Student: How does a nanobody grip a site where greasy, aromatic side chains lie among charged groups and polar loops? The target is antibiotic biosynthesis monooxygenase from Actinomycetes, possibly just one domain of it.

Target: MFVSINHLGVPDGRENEISSRFDQVKGHLEKAGGFLRFRLLRPQSEGAKWLVYTEWETAADYDSWKNSPLFGRMHPHHGSPHDAPISASAEVVTYDVVTDCAP

Starting nanobody: QVQLVETGGGSVQAGDSLTLSCAASERISSFNSVGWYRQVPGKEREPVAALVIKNGATNYADSVEGRFTISRDNAKNTMYLRMSSLKPEDTAVYYCAAISNRHFPLFYLYWGQGTQVTVSS

Computed backbone of the complex, before any changes:
């Protein structure tokens, strides 16, 4: 089990916008091979990063999604033709799951 | 953020060749994919050629396959579209495009400003 967490610096006032953008990707993620879980975590402390949590059966499954081809995902004129990232920063850290528990 | 600058456009005759260049402000190796689109006035931008960075796979529109070749030079941070056997129907503004996966699982599409290619019969 493989986990990727992207640490996003989200500017004040752009929180609903970032949530909306991630809502649009859920349907594609649910169909990805080896995908297990997605969570978008809003920080409870001011100034803390938003966390984009994704969980995969294997690192190879994660790599396959990360390298998805351009022409299957983006319409040239969807929204603005020059959409810019909302987040001011992004830093991905990856993890192997050492132990877990569920009800 | 990511800036893409096209050069190499111009006016040529049918049957001629022309090479477009696109310089990127970030390393091309950091993108998910790069490619070229084109736009004729009054129509939507249409994909022309794409290159998947991870494995080097290419994809072309049916109308240009066999005539156009996309390539890159990582050392120069530049990608190219070599166009041969040009036809008047290839007349358009050509846009360089790049997809970033830095904000995974979100993908962001960046565009250049465009360069005009005009093919006279």
């Amino acid at each position: 089990m493989f986990v990727s967490i992207n640490h996003l610096g989200v500017p004040d006032g752009r929180e609903n916008e970032i949530s909306s953008r991630f809502d649009q990707v859920k349907g594609h993620l649910e169909k990805a091979g080896g995908f297990l879980r997605f969570r978008l975590l809003r920080p409870q402390s001011e100034g803390a990063k938003w966390l984009v949590y994704t969980e995969w059966e294997t690192a190879a499954d994660y790599d396959s999604w990360k390298n998805s081809p351009l022409f299957g995902r983006m319409h040239p004129h969807h929204g603005s033709p020059h959409d810019a990232p909302i987040s001011a920063s992004a830093e991905v850290v990856t993890y192997d799951v050492v132990t877990d528990c569920a009800p | 953020q990511v800036q893409l600058v096209e050069t190499g456009g111009g006016s040529v005759q049918a049957g001629d060749s022309l090479t477009l260049s696109c310089a990127a402000s970030e390393r091309i190796s950091s993108f998910n994919s790069v490619g070229w689109y084109r736009q004729v006035p009054g129509k939507e931008r249409e994909p022309v050629a794409a290159l998947v960075i991870k494995n080097g796979a290419t994809n072309y529109a049916d109308s240009v396959e066999g005539r156009f070749t996309i390539s890159r030079d990582n050392a120069k941070n530049t990608m190219y579209l070599r166009m041969s056997s040009l036809k008047p129907e290839d007349t358009a503004v050509y846009y360089c495009a790049a997809i970033s996966n830095r904000h995974f699982p979100l993908f962001y599409l960046y565009w250049g400003q465009g360069t005009q290619v005009t093919v006279s019969s």

Tutor: It has to cover nonpolar surface while finding partners for any polar groups it buries. Every structure and binding verdict here comes from computation, not experiment. Numbering runs sequentially along each chain, rather than by an antibody scheme.

Student: The opening round makes N32→Y and I99→F in the binder. N32 in CDR1 hydrogen-bonds to the backbone of target K66 and S68, while I99 in CDR3 rests against target L70 and M74.

Tutor: The pair is computed to be unfavorable, so the start remains the current lead. No reliable pose emerges. Either ring might crowd the interface.

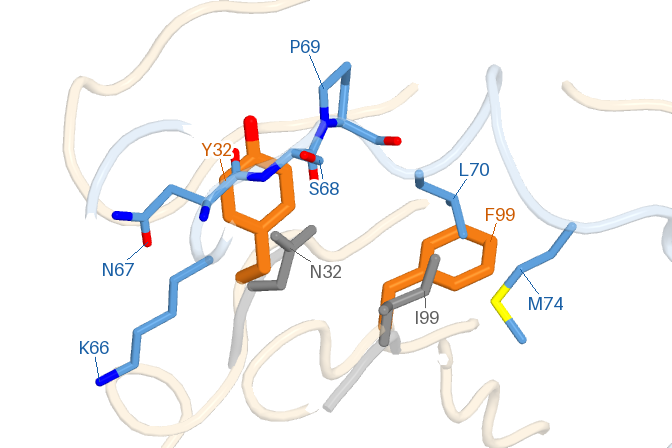
N32→Y and I99→F overlaid on the earlier pose near target K66, S68, L70 and M74, with old side chains gray, new ones orange and target residues blue. Dashes in these pictures mark polar contacts in a single prediction; the text goes by what most predictions agree on, which may be fewer bonds.

Student: What about L106→Y with F107→Y in CDR3? L106 touches target R21 and F22, and F107 touches target W65 and K66.

Tutor: This comes out unfavorable and is dropped. The pose is uncertain, though burying hydroxyls without partners could be costly.

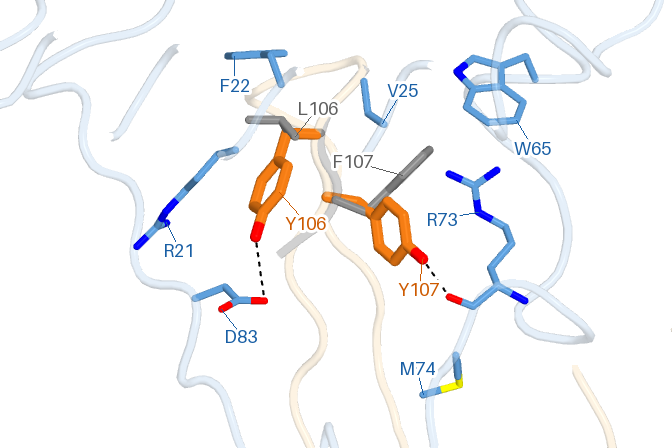
L106→Y and F107→Y with target R21, F22, W65 and M74.

Student: And N101→T with F107→H? N101 in CDR3 contacts target K66 and hydrogen-bonds to its backbone, while F107 lies against target W65 and K66.

Tutor: Together they are computed to be favorable and become the current lead. The pose shifts, and T101 only grazes the target. H107 keeps the contact with target W65, bonds to its backbone, and forms a backbone-to-backbone bond with target H78. A ring that can hydrogen-bond may suit this spot, but neither edit is isolated.

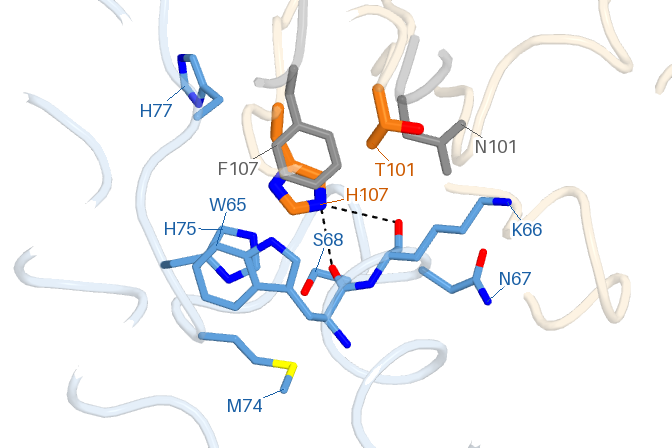
F107→H and N101→T with target W65, K66 and N67.

Student: Next come N59→D and L106→W. N59 in CDR2 touches target F71, and L106 now meets target R21, F22, V25 and H78.

Tutor: The prediction is strongly unfavorable, with no trustworthy pose, and the lead stays. A charge beside a phenyl ring could be responsible, as could tryptophan's bulk.

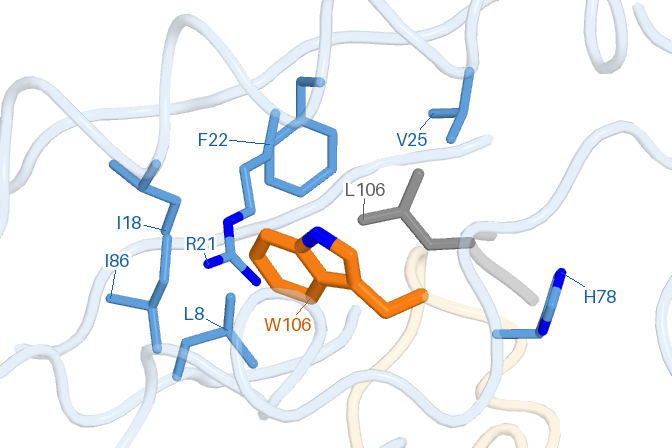
L106→W with target R21, F22, V25 and H78.

Student: How about P105→F and L109→T in CDR3? P105 nestles among target F22, L29, F38, T54 and W65, with its backbone bonded to W65. L109 touches target H77.

Tutor: These are also computed to be strongly unfavorable and are discarded. Without a dependable pose I can only infer that replacing proline may overfill the pocket or loosen the loop.

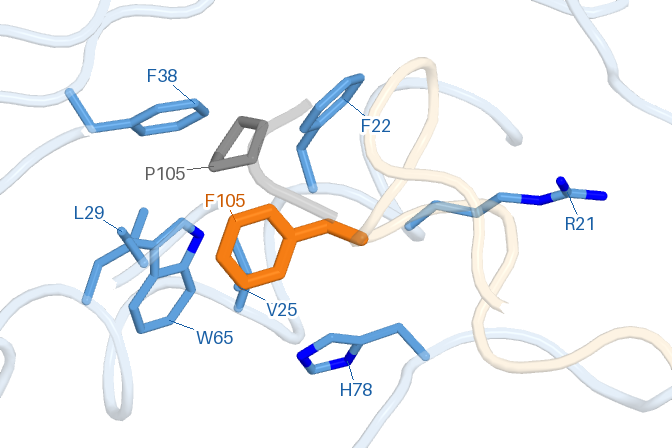
P105→F overlaid on the earlier pose among target F22, L29, F38 and W65.

Student: Then F104→W with L109→A? F104 in CDR3 sits against target T54, W56, Y62, W65 and K66, and L109 against target H77.

Tutor: Unfavorable, by the computation, so neither is kept. The model finds no convincing placement. The larger indole may not fit where the phenyl ring does.

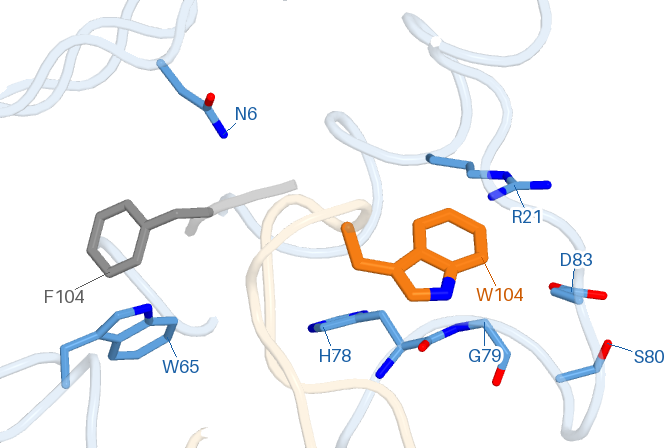
F104→W overlaid on the earlier pose near target N6 and W65.

Student: Suppose it is N59→Y, beside target F71, and F104→M, in that same aromatic pocket?

Tutor: The lead holds, because this pair is computed to be unfavorable. Its pose is unresolved. Flexible methionine may replace a flat ring poorly, or tyrosine may be too large at 59.

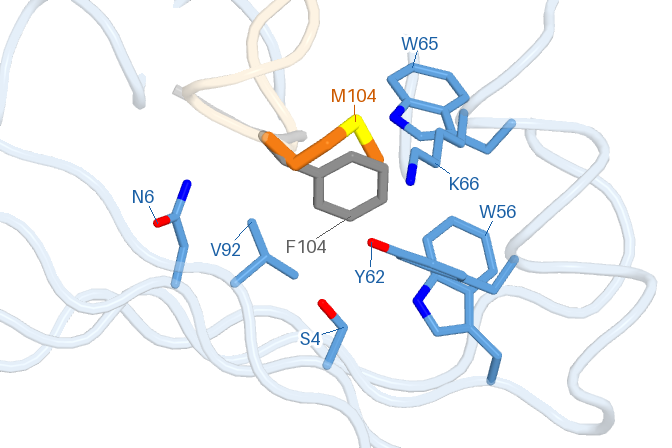
F104→M with target W56, Y62, W65 and K66.

Student: What of H107→L and L109→Y? H107 has its hydrogen bonds to target W65 and H78, and L109 touches target H77.

Tutor: They prove unfavorable in the prediction and are set aside, again without a credible pose. Leucine's side chain cannot hydrogen-bond as histidine's does, and tyrosine adds bulk.

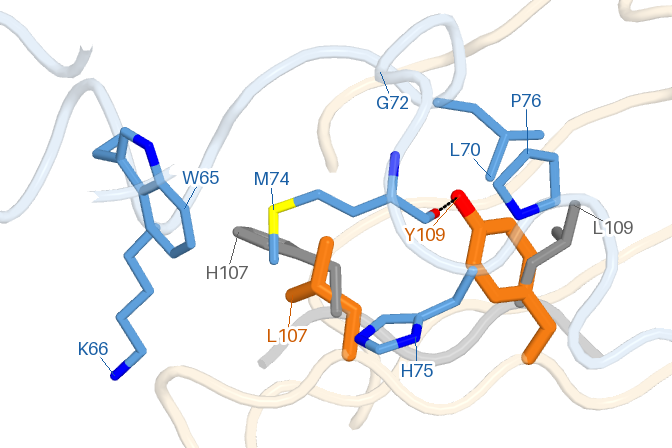
L109→Y and H107→L with target W65, L70, M74 and P76.

Student: Now K54→T and L109→Q. K54 in CDR2 forms a salt bridge with target D63 and touches N67, and L109 still lies by target H77.

Tutor: The computed effect is unfavorable, leaving the lead unchanged. Threonine cannot make that salt bridge, but the uncertain pose leaves the cause open.

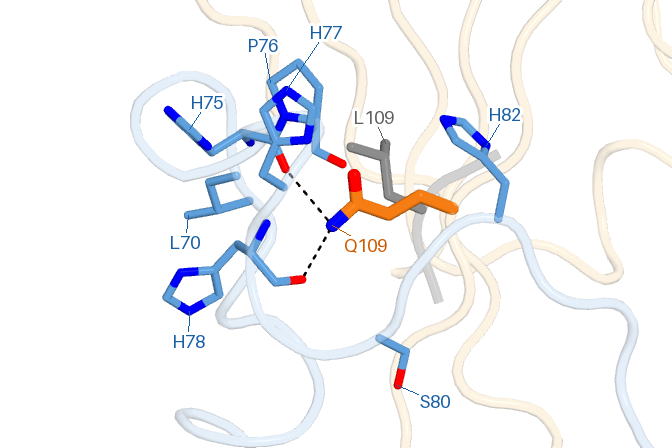
L109→Q with target P76, H77 and H78.

Student: And N59→I with L106→I? N59 touches target F71, and L106 touches target R21, F22, V25 and H78.

Tutor: This combination is computed to be favorable and takes over as the current lead. Both isoleucines keep those partners. Binder H103 gains contacts with target F22 and I86, and the backbone of binder F104 bonds to target N6, although the K54 salt bridge goes. Moderately sized hydrocarbon side chains plausibly suit both patches.

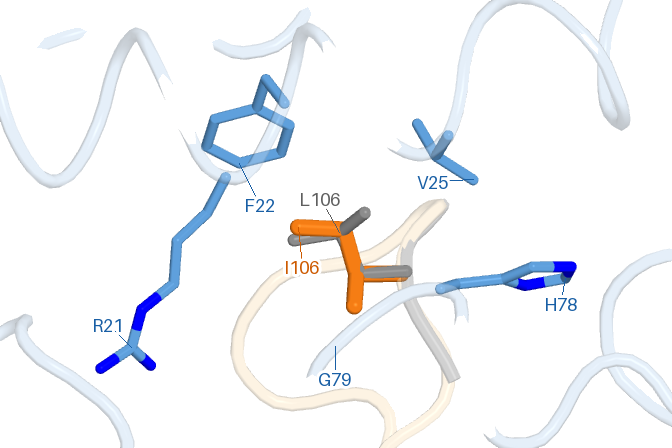
L106→I with target R21, F22, V25 and H78.

Student: What does L109→A do alone? In this lead, L109 rests on target P76.

Tutor: It is computed to be favorable, and it is carried forward. Alanine merely brushes the target loop from H78 to P81, so a small side chain may give that loop room. This also suggests F104→W caused the earlier setback when paired with it, though the background differed.

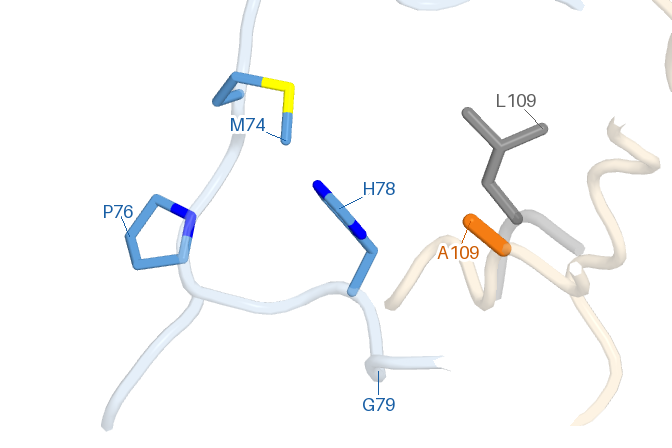
L109→A with target P76, H78 and G79.

Student: Next, V52→N and F104→L. Binder V52 in CDR2 only grazes target N67 and P69, while F104 contacts target Y62, W65 and K66.

Tutor: The predicted result is strongly unfavorable, and both are dropped. N52 hydrogen-bonds to target N67 and L104 keeps the old partners, but binder R102 loses its hold on target P85 and S87. Leucine may seat the loop differently from a ring.

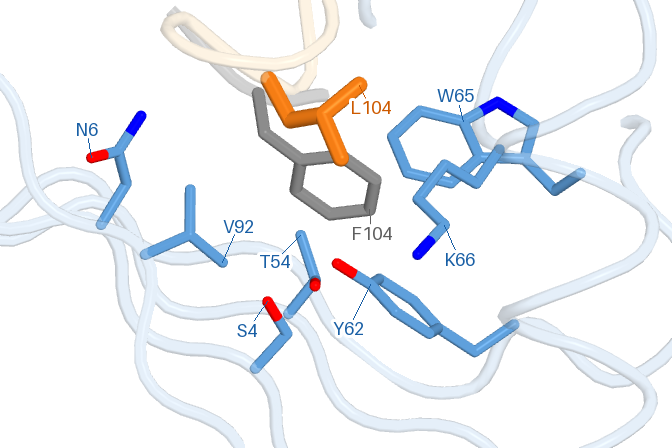
F104→L with target N6, Y62, W65 and K66.

Student: How do S33→R and I59→V fare? S33 in CDR1 touches target P69, and I59 touches target P69 and F71.

Tutor: They are computed to be unfavorable, so the lead stands. R33 makes only glancing contacts, and V59 reaches target F71 alone. Uncovering target P69 may outweigh a new salt bridge between binder E44 and target R73.

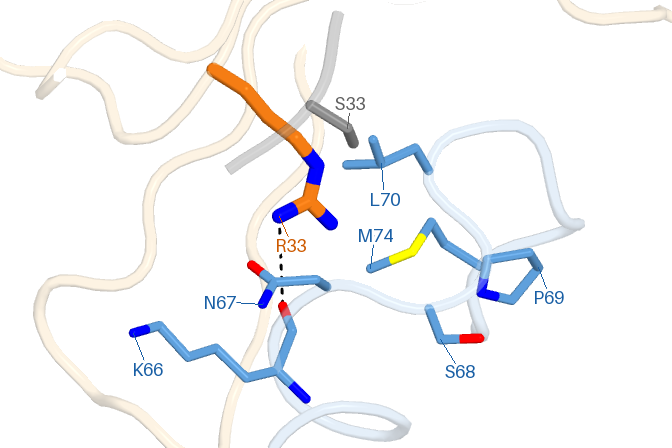
S33→R with target K66, N67, P69 and L70.

Student: What about V52→Y with F104→I? Binder V52 skims target N67 and P69, and F104 lies against target Y62, W65 and K66.

Tutor: Strongly unfavorable in the model, with no reliable pose, so neither stays. Every replacement of F104 has accompanied a loss, which suggests its ring fits well, though each came with another edit.

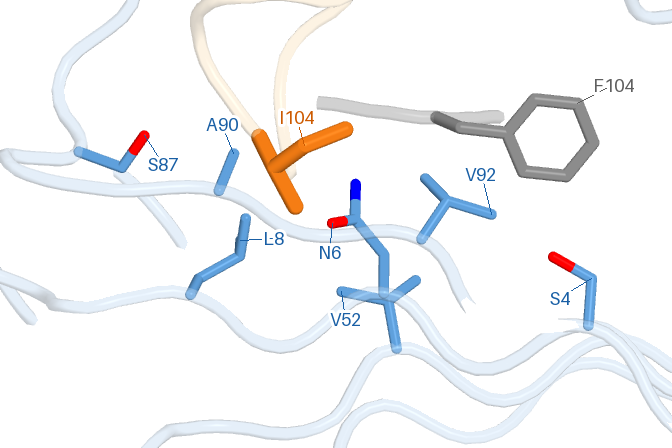
F104→I overlaid on the earlier pose near target S4, N6, L8 and V92.

Student: Then N32→T and A97→S? N32 now only brushes target K66 and N67, and A97, at the base of CDR3, has no steady target contact.

Tutor: The pair is computed to be favorable and becomes the current lead. T32 settles against target K66, perhaps using its methyl group on lysine's hydrocarbon stem. S97 makes no steady contact either, so the contacts cannot explain any part it plays.

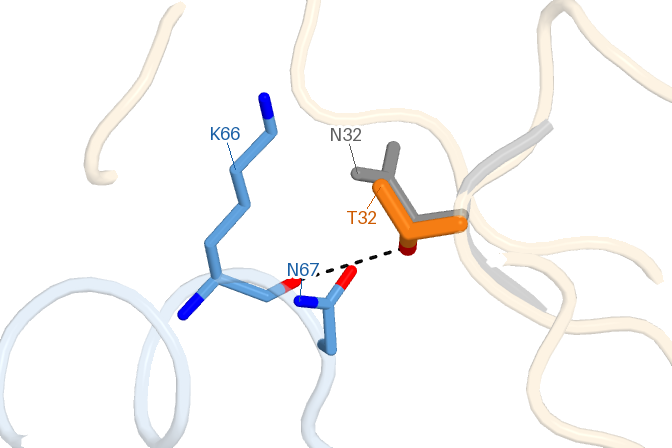
N32→T with target K66 and N67.

Student: And R102→N with A109→Q? R102 in CDR3 touches target P85, S89 and A90, hydrogen-bonds to S87 and A88, and bonds through its backbone to target N6. A109 grazes target H78 and G79.

Tutor: Computation rates this strongly unfavorable, and it is discarded. N102 keeps only the backbone bond to target N6, while Q109 touches target P76. Asparagine is probably too short to replace arginine's network, and glutamine may also crowd the loop.

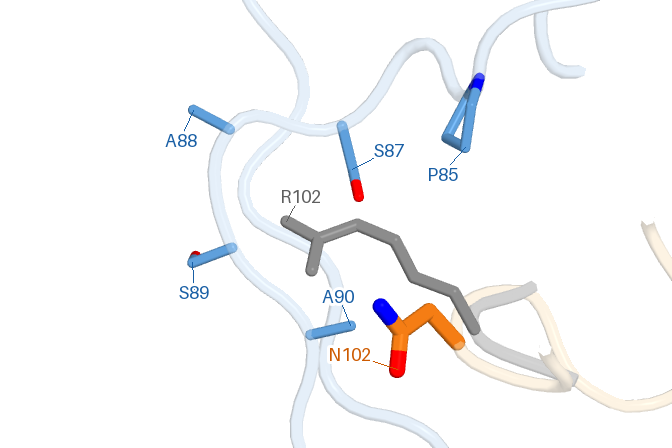
R102→N with target P85, S87, A88, S89 and A90.

Student: What happens with H103→N and Y108→D in CDR3? H103 contacts target L8, I18 and P85 through S87, with hydrogen bonds to I86 and S87. Y108 hydrogen-bonds to target R21 and touches D83 and P85.

Tutor: These are computed to be favorable, giving a new current lead. N103 retains the contact with target I86 and a bond to S87. D108 forms a salt bridge with target R21, and binder W111 gains a bond to the backbone of target H75. Charge pairing may offset the lost contacts, but the edits share the credit.

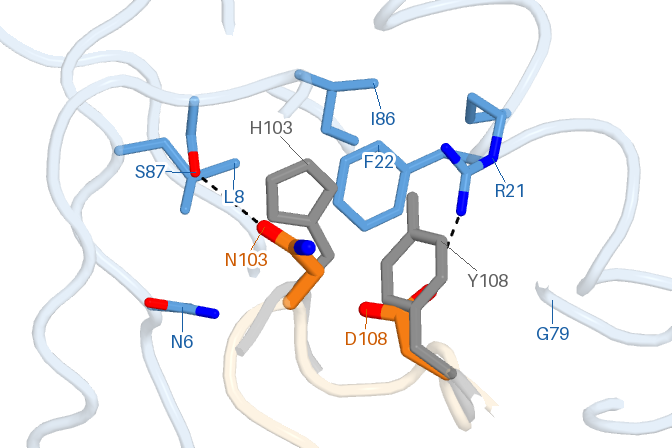
H103→N and Y108→D with target L8, R21, I86 and S87.

Student: How about I59→N and H107→F? I59 covers target P69 and F71, while H107 touches target W65 and L70 and bonds to the W65 backbone.

Tutor: Restoring these starting residues is computed to be strongly unfavorable, and the lead is retained. N59 scarcely reaches target F71. F107 touches target W65, K66, P69 and M74 but lacks the hydrogen bond, and binder T32, S33 and Y37 lose contacts. The reversal fits the earlier gains without separating them.

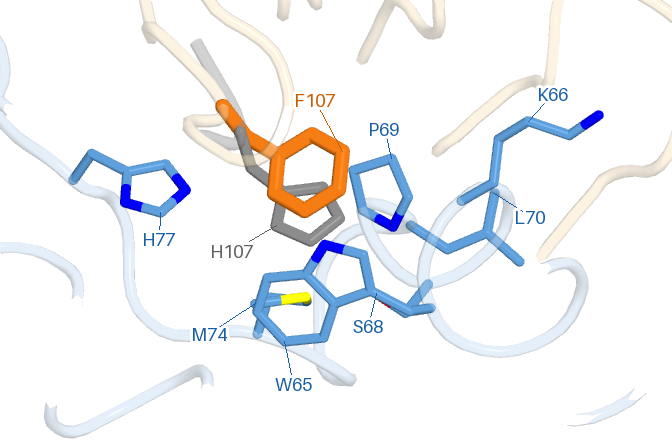
H107→F with target W65, K66, P69 and M74.

Student: Which design is best overall?

Tutor: The current lead, carrying N32→T, N59→I, A97→S, N101→T, H103→N, L106→I, F107→H, Y108→D and L109→A. It is predicted to bind far better than the start, with a confidently modelled interface.

Final nanobody: QVQLVETGGGSVQAGDSLTLSCAASERISSFTSVGWYRQVPGKEREPVAALVIKNGATIYADSVEGRFTISRDNAKNTMYLRMSSLKPEDTAVYYCSAISTRNFPIHDAYWGQGTQVTVSS

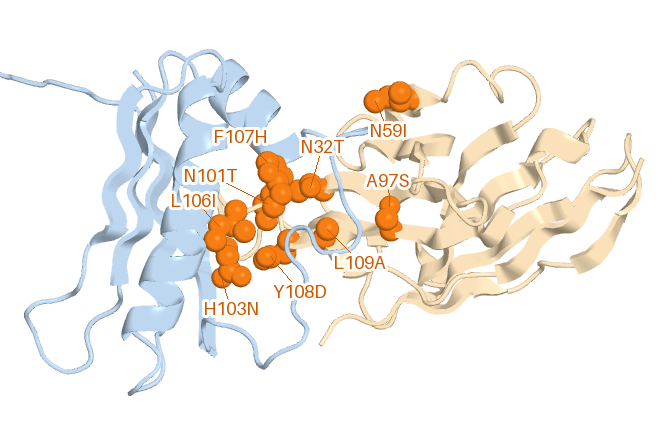
The final complex, with the target pale blue, the binder pale orange and side chains that differ from the start as orange spheres.

Student: So what does this target want from a binder?

Tutor: The predictions favor a CDR3 that sets F104 against target W56, Y62 and W65, P105 among target F22, L29 and F38, and a compact hydrophobic I106 by target F22 and V25. Around that core they favor a long R102 reaching target S87, a hydrogen-bonding H107 at the target W65 backbone, and an acidic D108 facing target R21, alongside N103. Outside CDR3, they favor I59 over target P69 and F71, and T32 by target K66.

They favor keeping 109 small, the only preference shown by a lone edit. The rest are inferred from pairs, which argue against large rings at 32, 59, 99, 105 and 106, replacing F104, shortening R102 or giving up histidine at 107.